User: What surface does this minibinder cover on its target, dihydrodipicolinate reductase from Roseobacteraceae?

Target sequence: MGLGNVFATILIGTYALASAAQADGFAKIDNEERFRSVIQGKSLHYPGIKLRVEETGEIMGRALGRAVTGDWAWQSGYFCRNLKWGPRDIGYNCQEVRVNENKLRFTSDRGAGRSAVLSLR

Starting binder: MSEPERAIRYAFARVLDLPEPLAALMAQDLLEGMRSGTEAGRRLAEEVKRVVKRVREAEAREAREEQ

Predicted complex (target, then binder):
């Protein structure tokens, strides 16, 4: 079996491709227990934003002067969550999560959308 | 639009994953608060400076990765 081309896909390795670190060093988290262990005891940070993903299924924190609240669940390999920023409803989204050391990349729409990198601290 | 407003909208759109119209409304709320003359408004302005820097770095990194 030859080395699969990443763009044509597939072989050897459907799950190996899913678990392999990309050239940028971010590896997919596709298991709830791994996600929980990565975030345990830590906060997610971006300038002006601090969030905690609680083991209880809650999200809480602050973003640019207002409270962030919400809930989350791991579903089919994705971090799915509802959020509010103060009184404003942000809504539901399922996100692909990748990790590189103390950084997490969340990509909206199950990996098809926009992404942001937050630091674990 | 000013660079601070653009950076706030970028951060909201990506970190909180907001539709652009909502990110714009929330950015307007923040810009108004920055002009309030309160200590909270001045702290917010300082945080926005850091957001501007982070957004510029993120955009530059994205441009390199897309080449």
């Amino acid at each position: 079996m030859g080395l699969g081309n990443v763009f044509a896909t597939i072989l050897i390795g459907t799950y190996a491709l899913a678990s392999a670190a990309q050239a940028d060093g971010f590896a997919k988290i596709d298991n709830e227990e791994r996600f929980r262990s990565v975030i345990q005891g830590k906060s997610l940070h971006y300038p002006g934003i601090k969030l905690r993903v609680e083991e209880t299924g809650e999200i809480m924190g602050r973003a640019l002067g207002r409270a962030v609240t919400g809930d989350w669940a791991w579903q089919s390999g994705y971090f799915c969550r509802n959020l509010k920023w103060g009184p404003r409803d942000i809504g539901y989204n399922c996100q692909e999560v990748r990790v590189n050391e103390n950084k997490l990349r969340f990509t909206s729409d199950r990996g098809a959308g926009r992404s942001a990198v937050l630091s674990l601290r | 639009m000013s660079e601070p407003e653009r950076a706030i909208r970028y951060a909201f759109a990506r970190v909180l994953d907001l539709p652009e119209p909502l990110a714009a409304l929330m950015a307007q709320d923040l810009l108004e608060g920055m002009r309030s003359g309160t200590e909270a408004g001045r702290r917010l302005a300082e945080e926005v400076k850091r957001v501007v820097k982070r957004v510029r770095e993120a955009e530059a990194r994205e441009a390199r990765e897309e080449q």

Model: It covers a face of strands and adjoining loops, where the target's Tyr46, Ile49, Leu64, Trp85, Ile90 and Leu118 offer hydrophobic surface, and Arg66, Arg81, Arg88 and Arg114 add positive charge. The binder, 67 residues long, meets it with three helices and a loop. All structures here are computer models, and the outcomes are predicted from them rather than measured.

User: The first trial pairs L16K with D29L. Binder Leu16 touches target Ile90 and makes a backbone hydrogen bond to Arg81, while binder Asp29 forms salt bridges with target Arg66 and Arg88. What happens?

Model: Predicted binding is weaker, and the model cannot place the binder reliably. Lysine may be unwelcome between a hydrophobic side chain and an arginine, though either replacement could be responsible. The start remains the working design, on which the next variant is built.

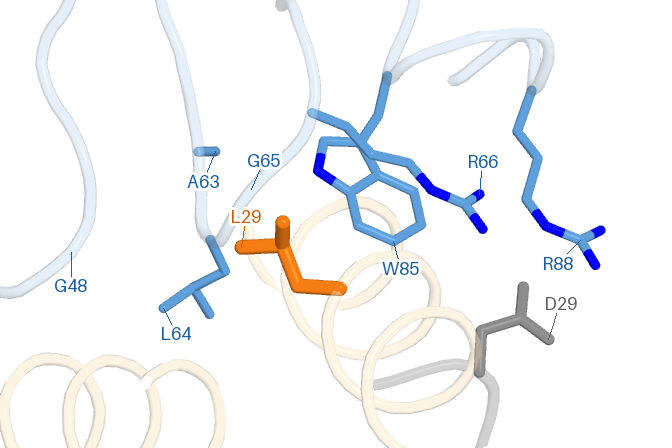
D29L, overlaid on the earlier pose near target Arg66, Trp85 and Arg88, with the old side chain gray, the new one orange and target residues blue. These views use one predicted model apiece and draw its polar contacts as dashes; the text follows the consensus of the predictions, so the two can differ.

User: What about R54A? In helix 3, binder Arg54 lies against target Tyr46 and Pro47 and hydrogen-bonds to the backbone of Val117.

Model: The modelled interaction gets stronger, so R54A enters the working design. Alanine keeps only the Pro47 contact, and binder Asp17 stops leaning on target Ser108. These losses do not explain the gain; perhaps the long arginine is costly to accommodate.

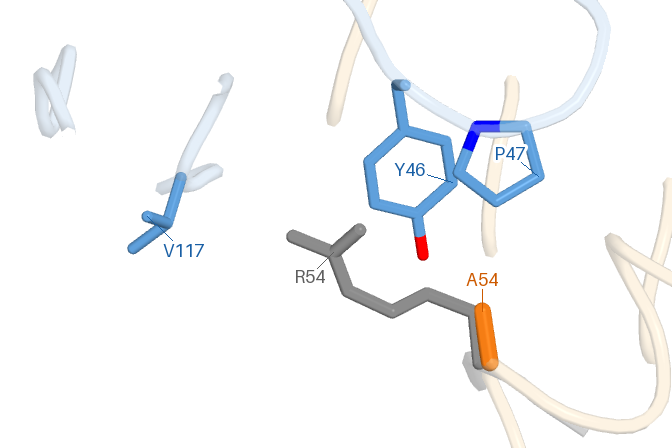
R54A beside target Tyr46, Pro47 and Val117.

User: And F12R with A54S? Binder Phe12, in helix 1, contacts target Leu64, and binder Ala54 contacts target Pro47.

Model: This variant is much less likely to bind, by the model, and has no dependable placement. Both replacements bring polar groups to nonpolar contacts, a plausible cost that cannot be assigned to either alone.

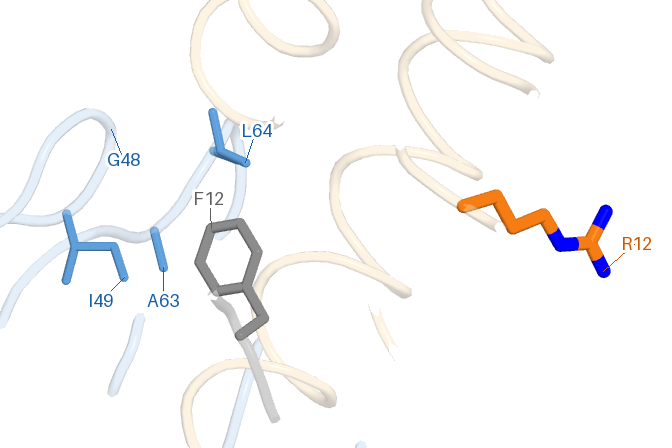
F12R, overlaid on the earlier pose near target Ile49, Ala63 and Leu64.

User: Binder Val15, in helix 1, sits among target Tyr46, Ile49 and Leu118. How does V15F fare?

Model: It is predicted to bind more weakly. Phenylalanine keeps those partners and adds Ala116, while binder Val51 moves from target Pro47 to Leu64. The ring may be too bulky to let the helices settle as before.

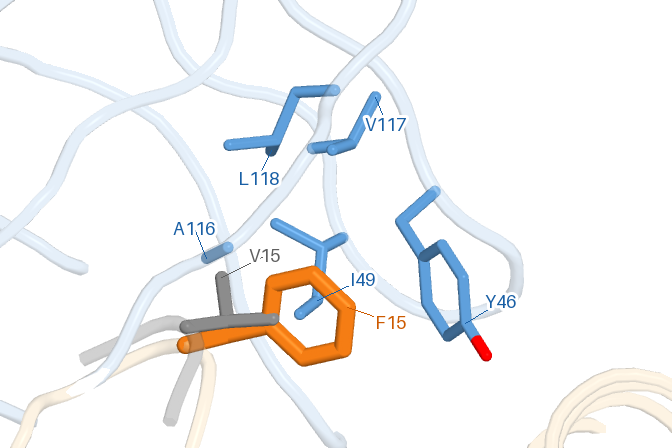
V15F among target Tyr46, Ile49, Ala116 and Leu118.

User: What if V15L alters that same valine, while L16P replaces the leucine that meets target Arg81, Trp85 and Ile90?

Model: The modelled interaction gets weaker, and the binder shifts. Its Leu15 retains only target Ile49, and its Pro16 merely grazes target Arg81 and Gln95. New contacts elsewhere, including binder Arg14 against target Tyr46, do not compensate. Proline may distort the end of helix 1, although its effect is not isolated.

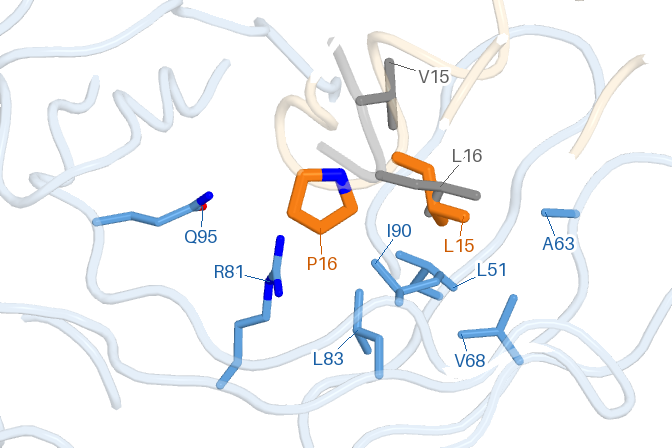
V15L and L16P with target Arg81, Leu83, Ile90 and Gln95.

User: How about A13F with E47F? Binder Ala13 has a backbone hydrogen bond to target Arg114, and binder Glu47 bonds to the backbone of target Gly48.

Model: The pair is predicted to be severely damaging, with no trustworthy complex emerging. Phenylalanine cannot reproduce glutamate's hydrogen bond, and either ring might crowd its surroundings.

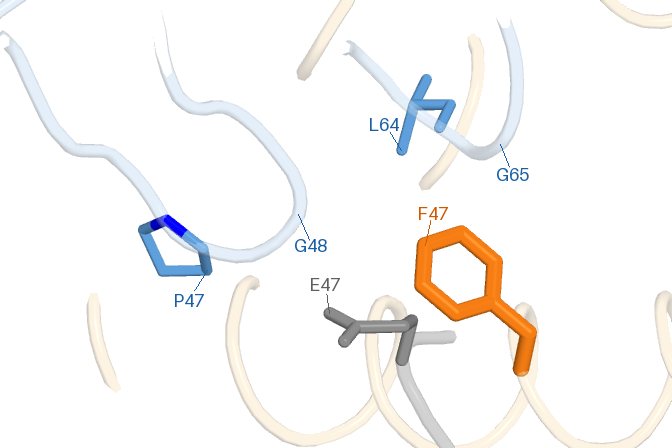
E47F near target Pro47, Gly48, Leu64 and Gly65.

User: Next comes V15W with D17V. Besides the valine's hydrophobic contacts, this involves binder Asp17, a loop residue that hydrogen-bonds to target Asn93, pairs with Arg114 and lies near the like-charged Asp109.

Model: Predicted binding is far weaker, and the binder's position is uncertain. Tryptophan probably overfills the valine's site, while removing aspartate sacrifices polar partners, even if it relieves some repulsion.

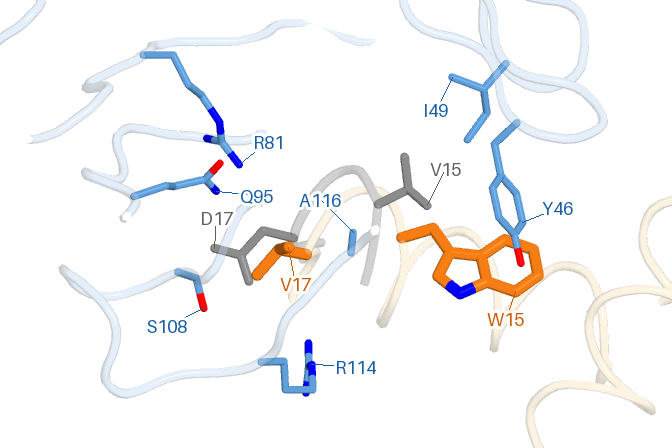
V15W and D17V with target Tyr46, Ile49, Arg81 and Arg114.

User: And V15M with E47Q, changing the valine by target Tyr46 and the glutamate bonded to target Gly48?

Model: By the model, binding becomes less likely. No reliable arrangement is available to inspect. Flexible methionine may fit less neatly than compact valine, but the glutamine could also contribute.

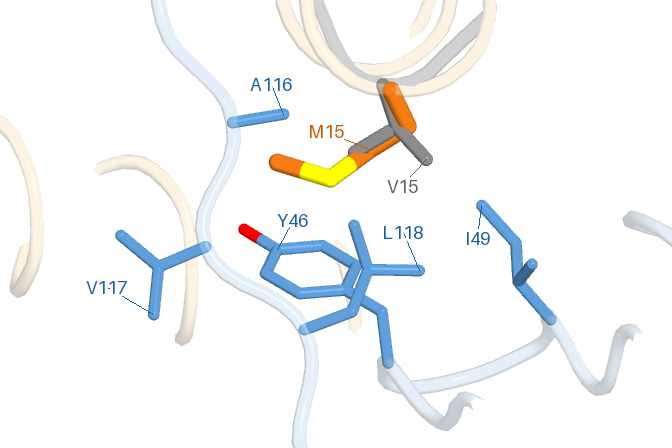
V15M among target Tyr46, Ile49 and Leu118.

User: What does V15A do alone, at that contact with target Tyr46, Ile49 and Leu118?

Model: It weakens predicted binding and leaves the placement unresolved. Alanine presumably underfills the site. Since phenylalanine also loses ground, valine's intermediate size appears to suit this patch.

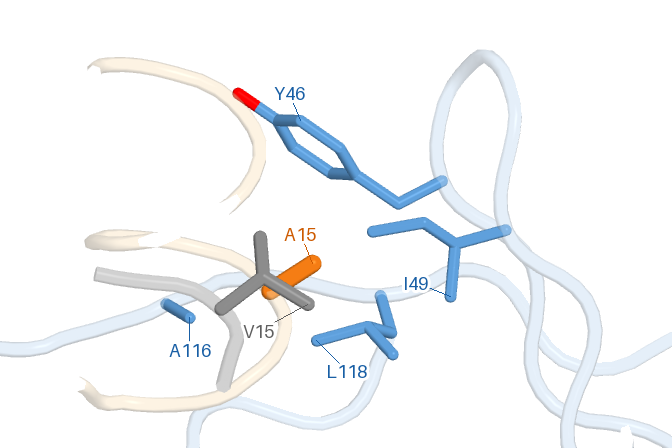
V15A facing target Tyr46, Ile49, Ala116 and Leu118.

User: Consider D17W with R50V. Binder Asp17 engages target Asn93 and Arg114, whereas binder Arg50 only brushes target Pro47.

Model: Together they are predicted to be damaging. Tryptophan reaches target Arg81, Leu83, Gln95 and Phe106, and the new valine stays marginal. However, the salt bridge disappears, binder Leu18 loses its backbone bond to target Arg114, and binder Arg14 lies near that same positive residue. These polar costs may outweigh the added packing.

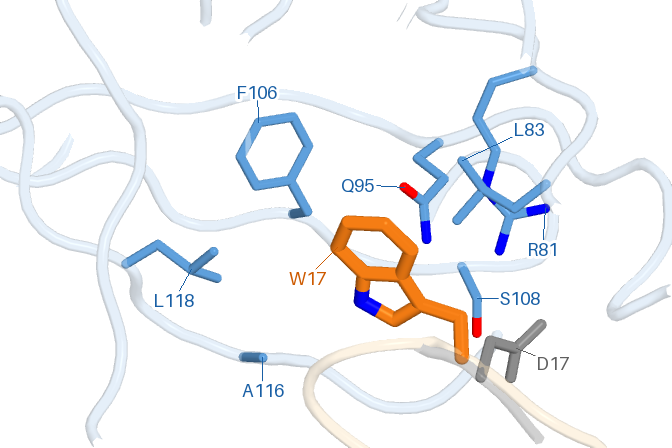
D17W with target Arg81, Leu83, Gln95 and Phe106.

User: In helix 2, binder Leu30 rests on target Leu64. What follows from L30V?

Model: The design is predicted to bind much more tightly, and L30V joins R54A in the working design. Valine touches both Leu64 and Trp85 of the target. Binder Asp29 now nestles against target Arg66 and Trp85, and binder Asp17 regains target Ser108. A shorter side chain may let helix 2 seat more closely.

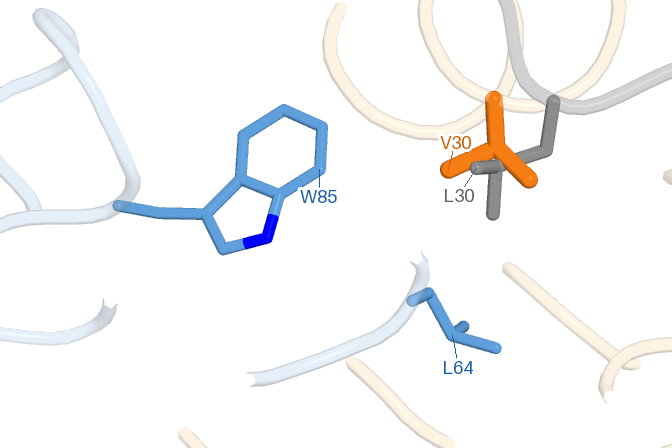
L30V beside target Leu64 and Trp85.

User: What about V15A with L16R? Here binder Val15 contacts target Tyr46, Ile49, Ala116 and Leu118, and binder Leu16 meets target Ile90 and Arg81.

Model: The modelled interaction gets far weaker, without a credible bound arrangement. V15A is already unfavorable alone in the earlier background, and arginine probably adds trouble by bringing positive charge near target Arg81.

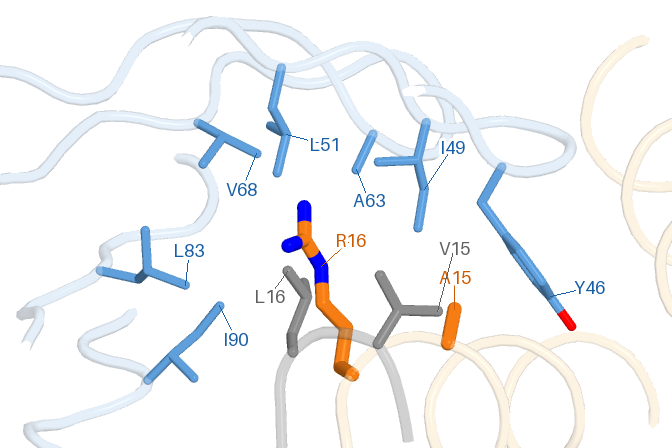
V15A and L16R with target Tyr46, Ile49, Leu83 and Ile90.

User: And L18Y with V55G? Binder Leu18, in the loop, touches target Ile90 and has a backbone bond to Arg114; binder Val55 hardly reaches target Tyr46.

Model: Predicted binding is much weaker. Tyrosine hydrogen-bonds to the backbones of target Trp85 and Arg88 and lies along Arg88, Asp89 and Ile90, while glycine makes no lasting contact. Binder Val30 also loses target Leu64. The larger ring may displace the binder, or glycine may destabilize helix 3.

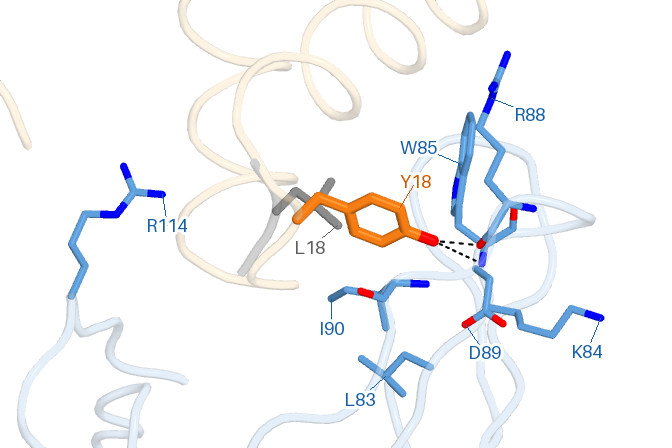
L18Y near target Trp85, Arg88, Asp89 and Ile90.

User: Binder Met26, in helix 2, lies against target Trp85 and Arg88. How does M26I do?

Model: This replacement makes binding less likely in the model. Isoleucine keeps both partners, and helix 1 even gains contacts with target Ala63 and Leu64, so the contacts do not explain the result. Methionine's flexibility may simply fit better.

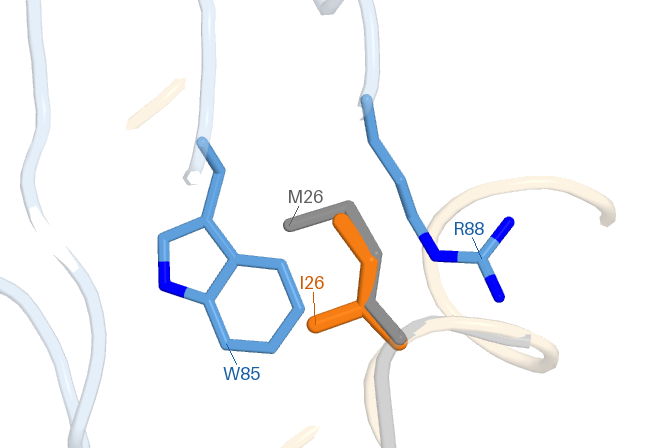
M26I against target Trp85 and Arg88.

User: What about D29T? Binder Asp29 has salt bridges to target Arg66 and Arg88 and also touches Trp85.

Model: It is predicted to be tolerated, with no clear gain, so the working design stays. Threonine keeps only Trp85, while binder Ile8 picks up target Leu64 and binder Leu22 picks up target Arg88. That packing may offset the lost salt bridges.

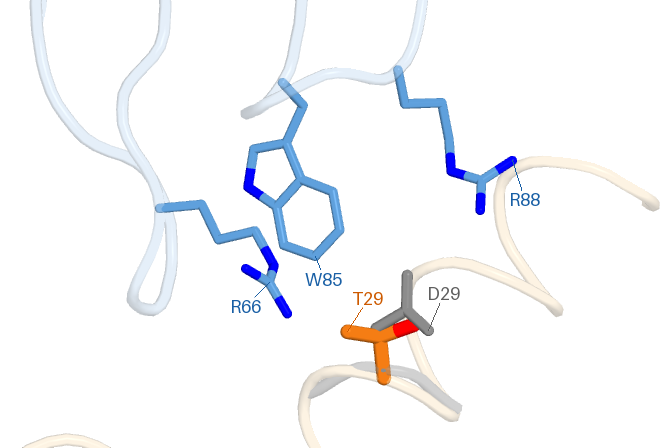
D29T beside target Arg66, Trp85 and Arg88.

User: And D29Q, replacing the same salt-bridged aspartate?

Model: Predicted binding is essentially unchanged, and aspartate is retained. Glutamine touches target Trp85, while binder Leu22 and Leu25 contact target Arg88. Both neutral replacements suggest that this charge is dispensable.

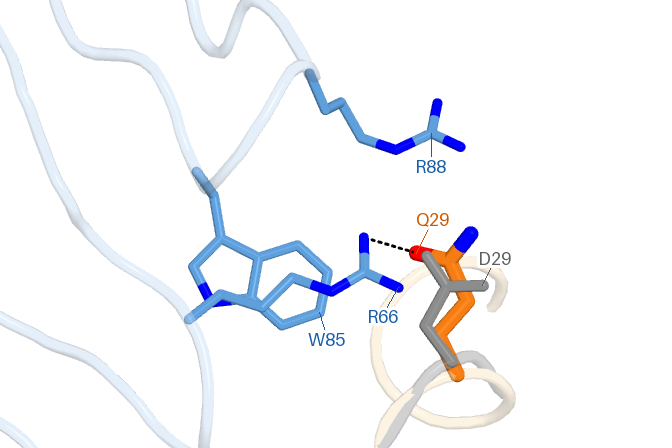
D29Q with target Arg66, Trp85 and Arg88.

User: How about A11F with L18A? Binder Ala11, in helix 1, just skims target Tyr46, and binder Leu18 contacts target Ile90 and Arg114.

Model: The pair is predicted to be advantageous, and both enter the working design. Phenylalanine spreads across target Tyr46, Gly48, Ile49, Ala63 and Leu64; alanine keeps Ile90 but loses the Arg114 bond. Target Ile49 now meets binder Leu16 instead of Val15, and binder Arg14 bonds to the backbone of target Ser115. Filling vacant hydrophobic space is a likely benefit, though neither replacement is tested alone.

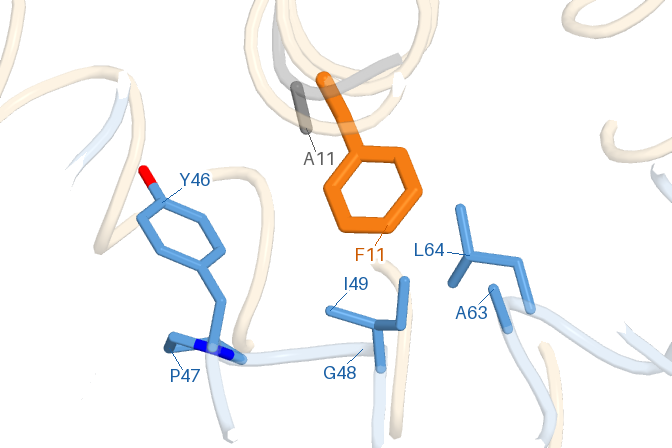
A11F among target Tyr46, Gly48, Ile49, Ala63 and Leu64.

User: Binder Leu16 now touches target Ile49 and Ile90, with its backbone bond to Arg81. What does L16V do?

Model: The modelled interaction holds about steady, and leucine stays. Valine loses both hydrophobic contacts but keeps the bond. Binder Val15 gains target Ala116, and binder Asp17 adds a backbone bond to target Arg81, possibly compensating.

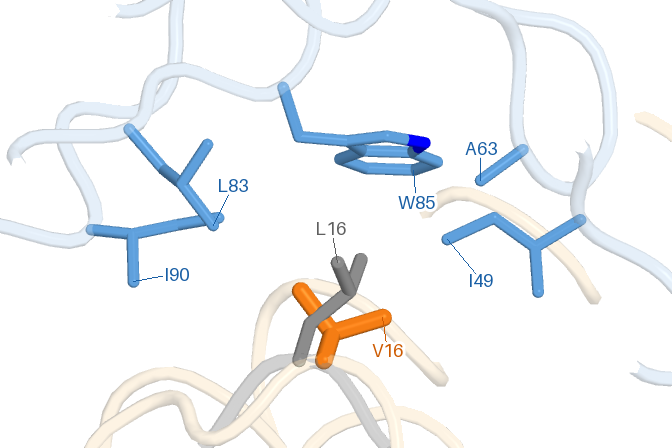
L16V near target Ile49, Leu83, Trp85 and Ile90.

User: And F12V, where binder Phe12 rests against target Leu64 and Trp85?

Model: The variant is about as likely to bind, by the model, and is not carried forward. Valine has no persistent target contact. Binder Leu16 trades target Arg81 and Ile90 for Ala63 and Trp85, binder Val15 regains target Ile49, and binder Glu20 loses its salt bridge to target Arg114. Neighboring side chains seem to cover for the missing ring.

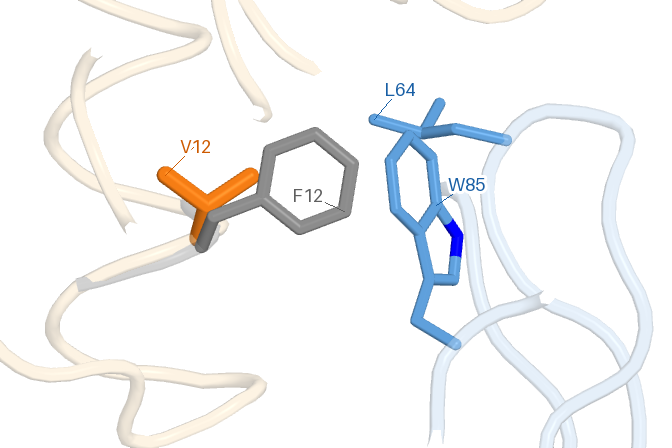
F12V beside target Leu64 and Trp85.

User: Which design comes out best overall?

Model: The one carrying A11F, L18A, L30V and R54A. Its predicted binding is far stronger than the start's, and its interface is modelled with confidence.

Final binder: MSEPERAIRYFFARVLDAPEPLAALMAQDVLEGMRSGTEAGRRLAEEVKRVVKAVREAEAREAREEQ

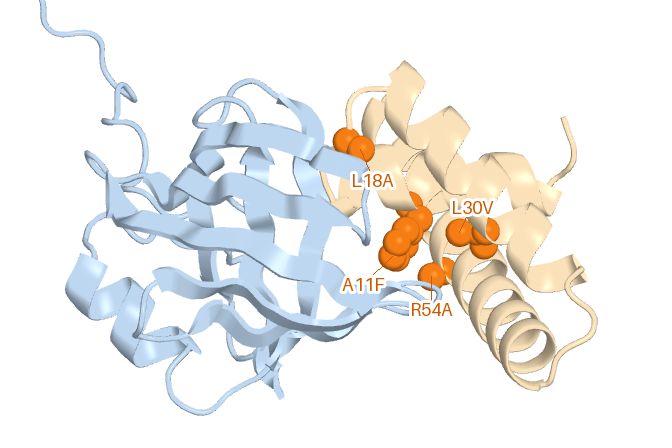
The final complex, with the target pale blue, the binder pale orange and side chains that differ from the start as orange spheres.

User: What does this target want from a binder?

Model: The predictions favor a hydrophobic face with carefully sized side chains. On helix 1, binder Phe11 spans the target patch between Tyr46 and Leu64, with the caveat that it arrives together with a small alanine at position 18. Binder Val15 suits target Tyr46 and Leu118, and position 16 accepts leucine or valine. On helix 2, the model prefers flexible Met26 against target Trp85 and Arg88, and compact Val30 against target Leu64 and Trp85. On helix 3, small Ala54 is favored over arginine beside target Pro47.

Around this face, binder Asp17, Glu20 and Asp29 pair with target arginines. Position 29 tolerates threonine or glutamine, whereas both variants lacking Asp17 lose ground, each with another replacement present. Binder position 12 can give up its ring for valine.

The predictions argue against enlarging or shrinking binder Val15, and against isoleucine at 26. Less directly, from paired replacements, they discourage positive charge at 12 or 16, proline at 16, and large aromatics at 17 or 18. Extra contacts alone do not ensure stronger predicted binding, and a shorter side chain sometimes serves better.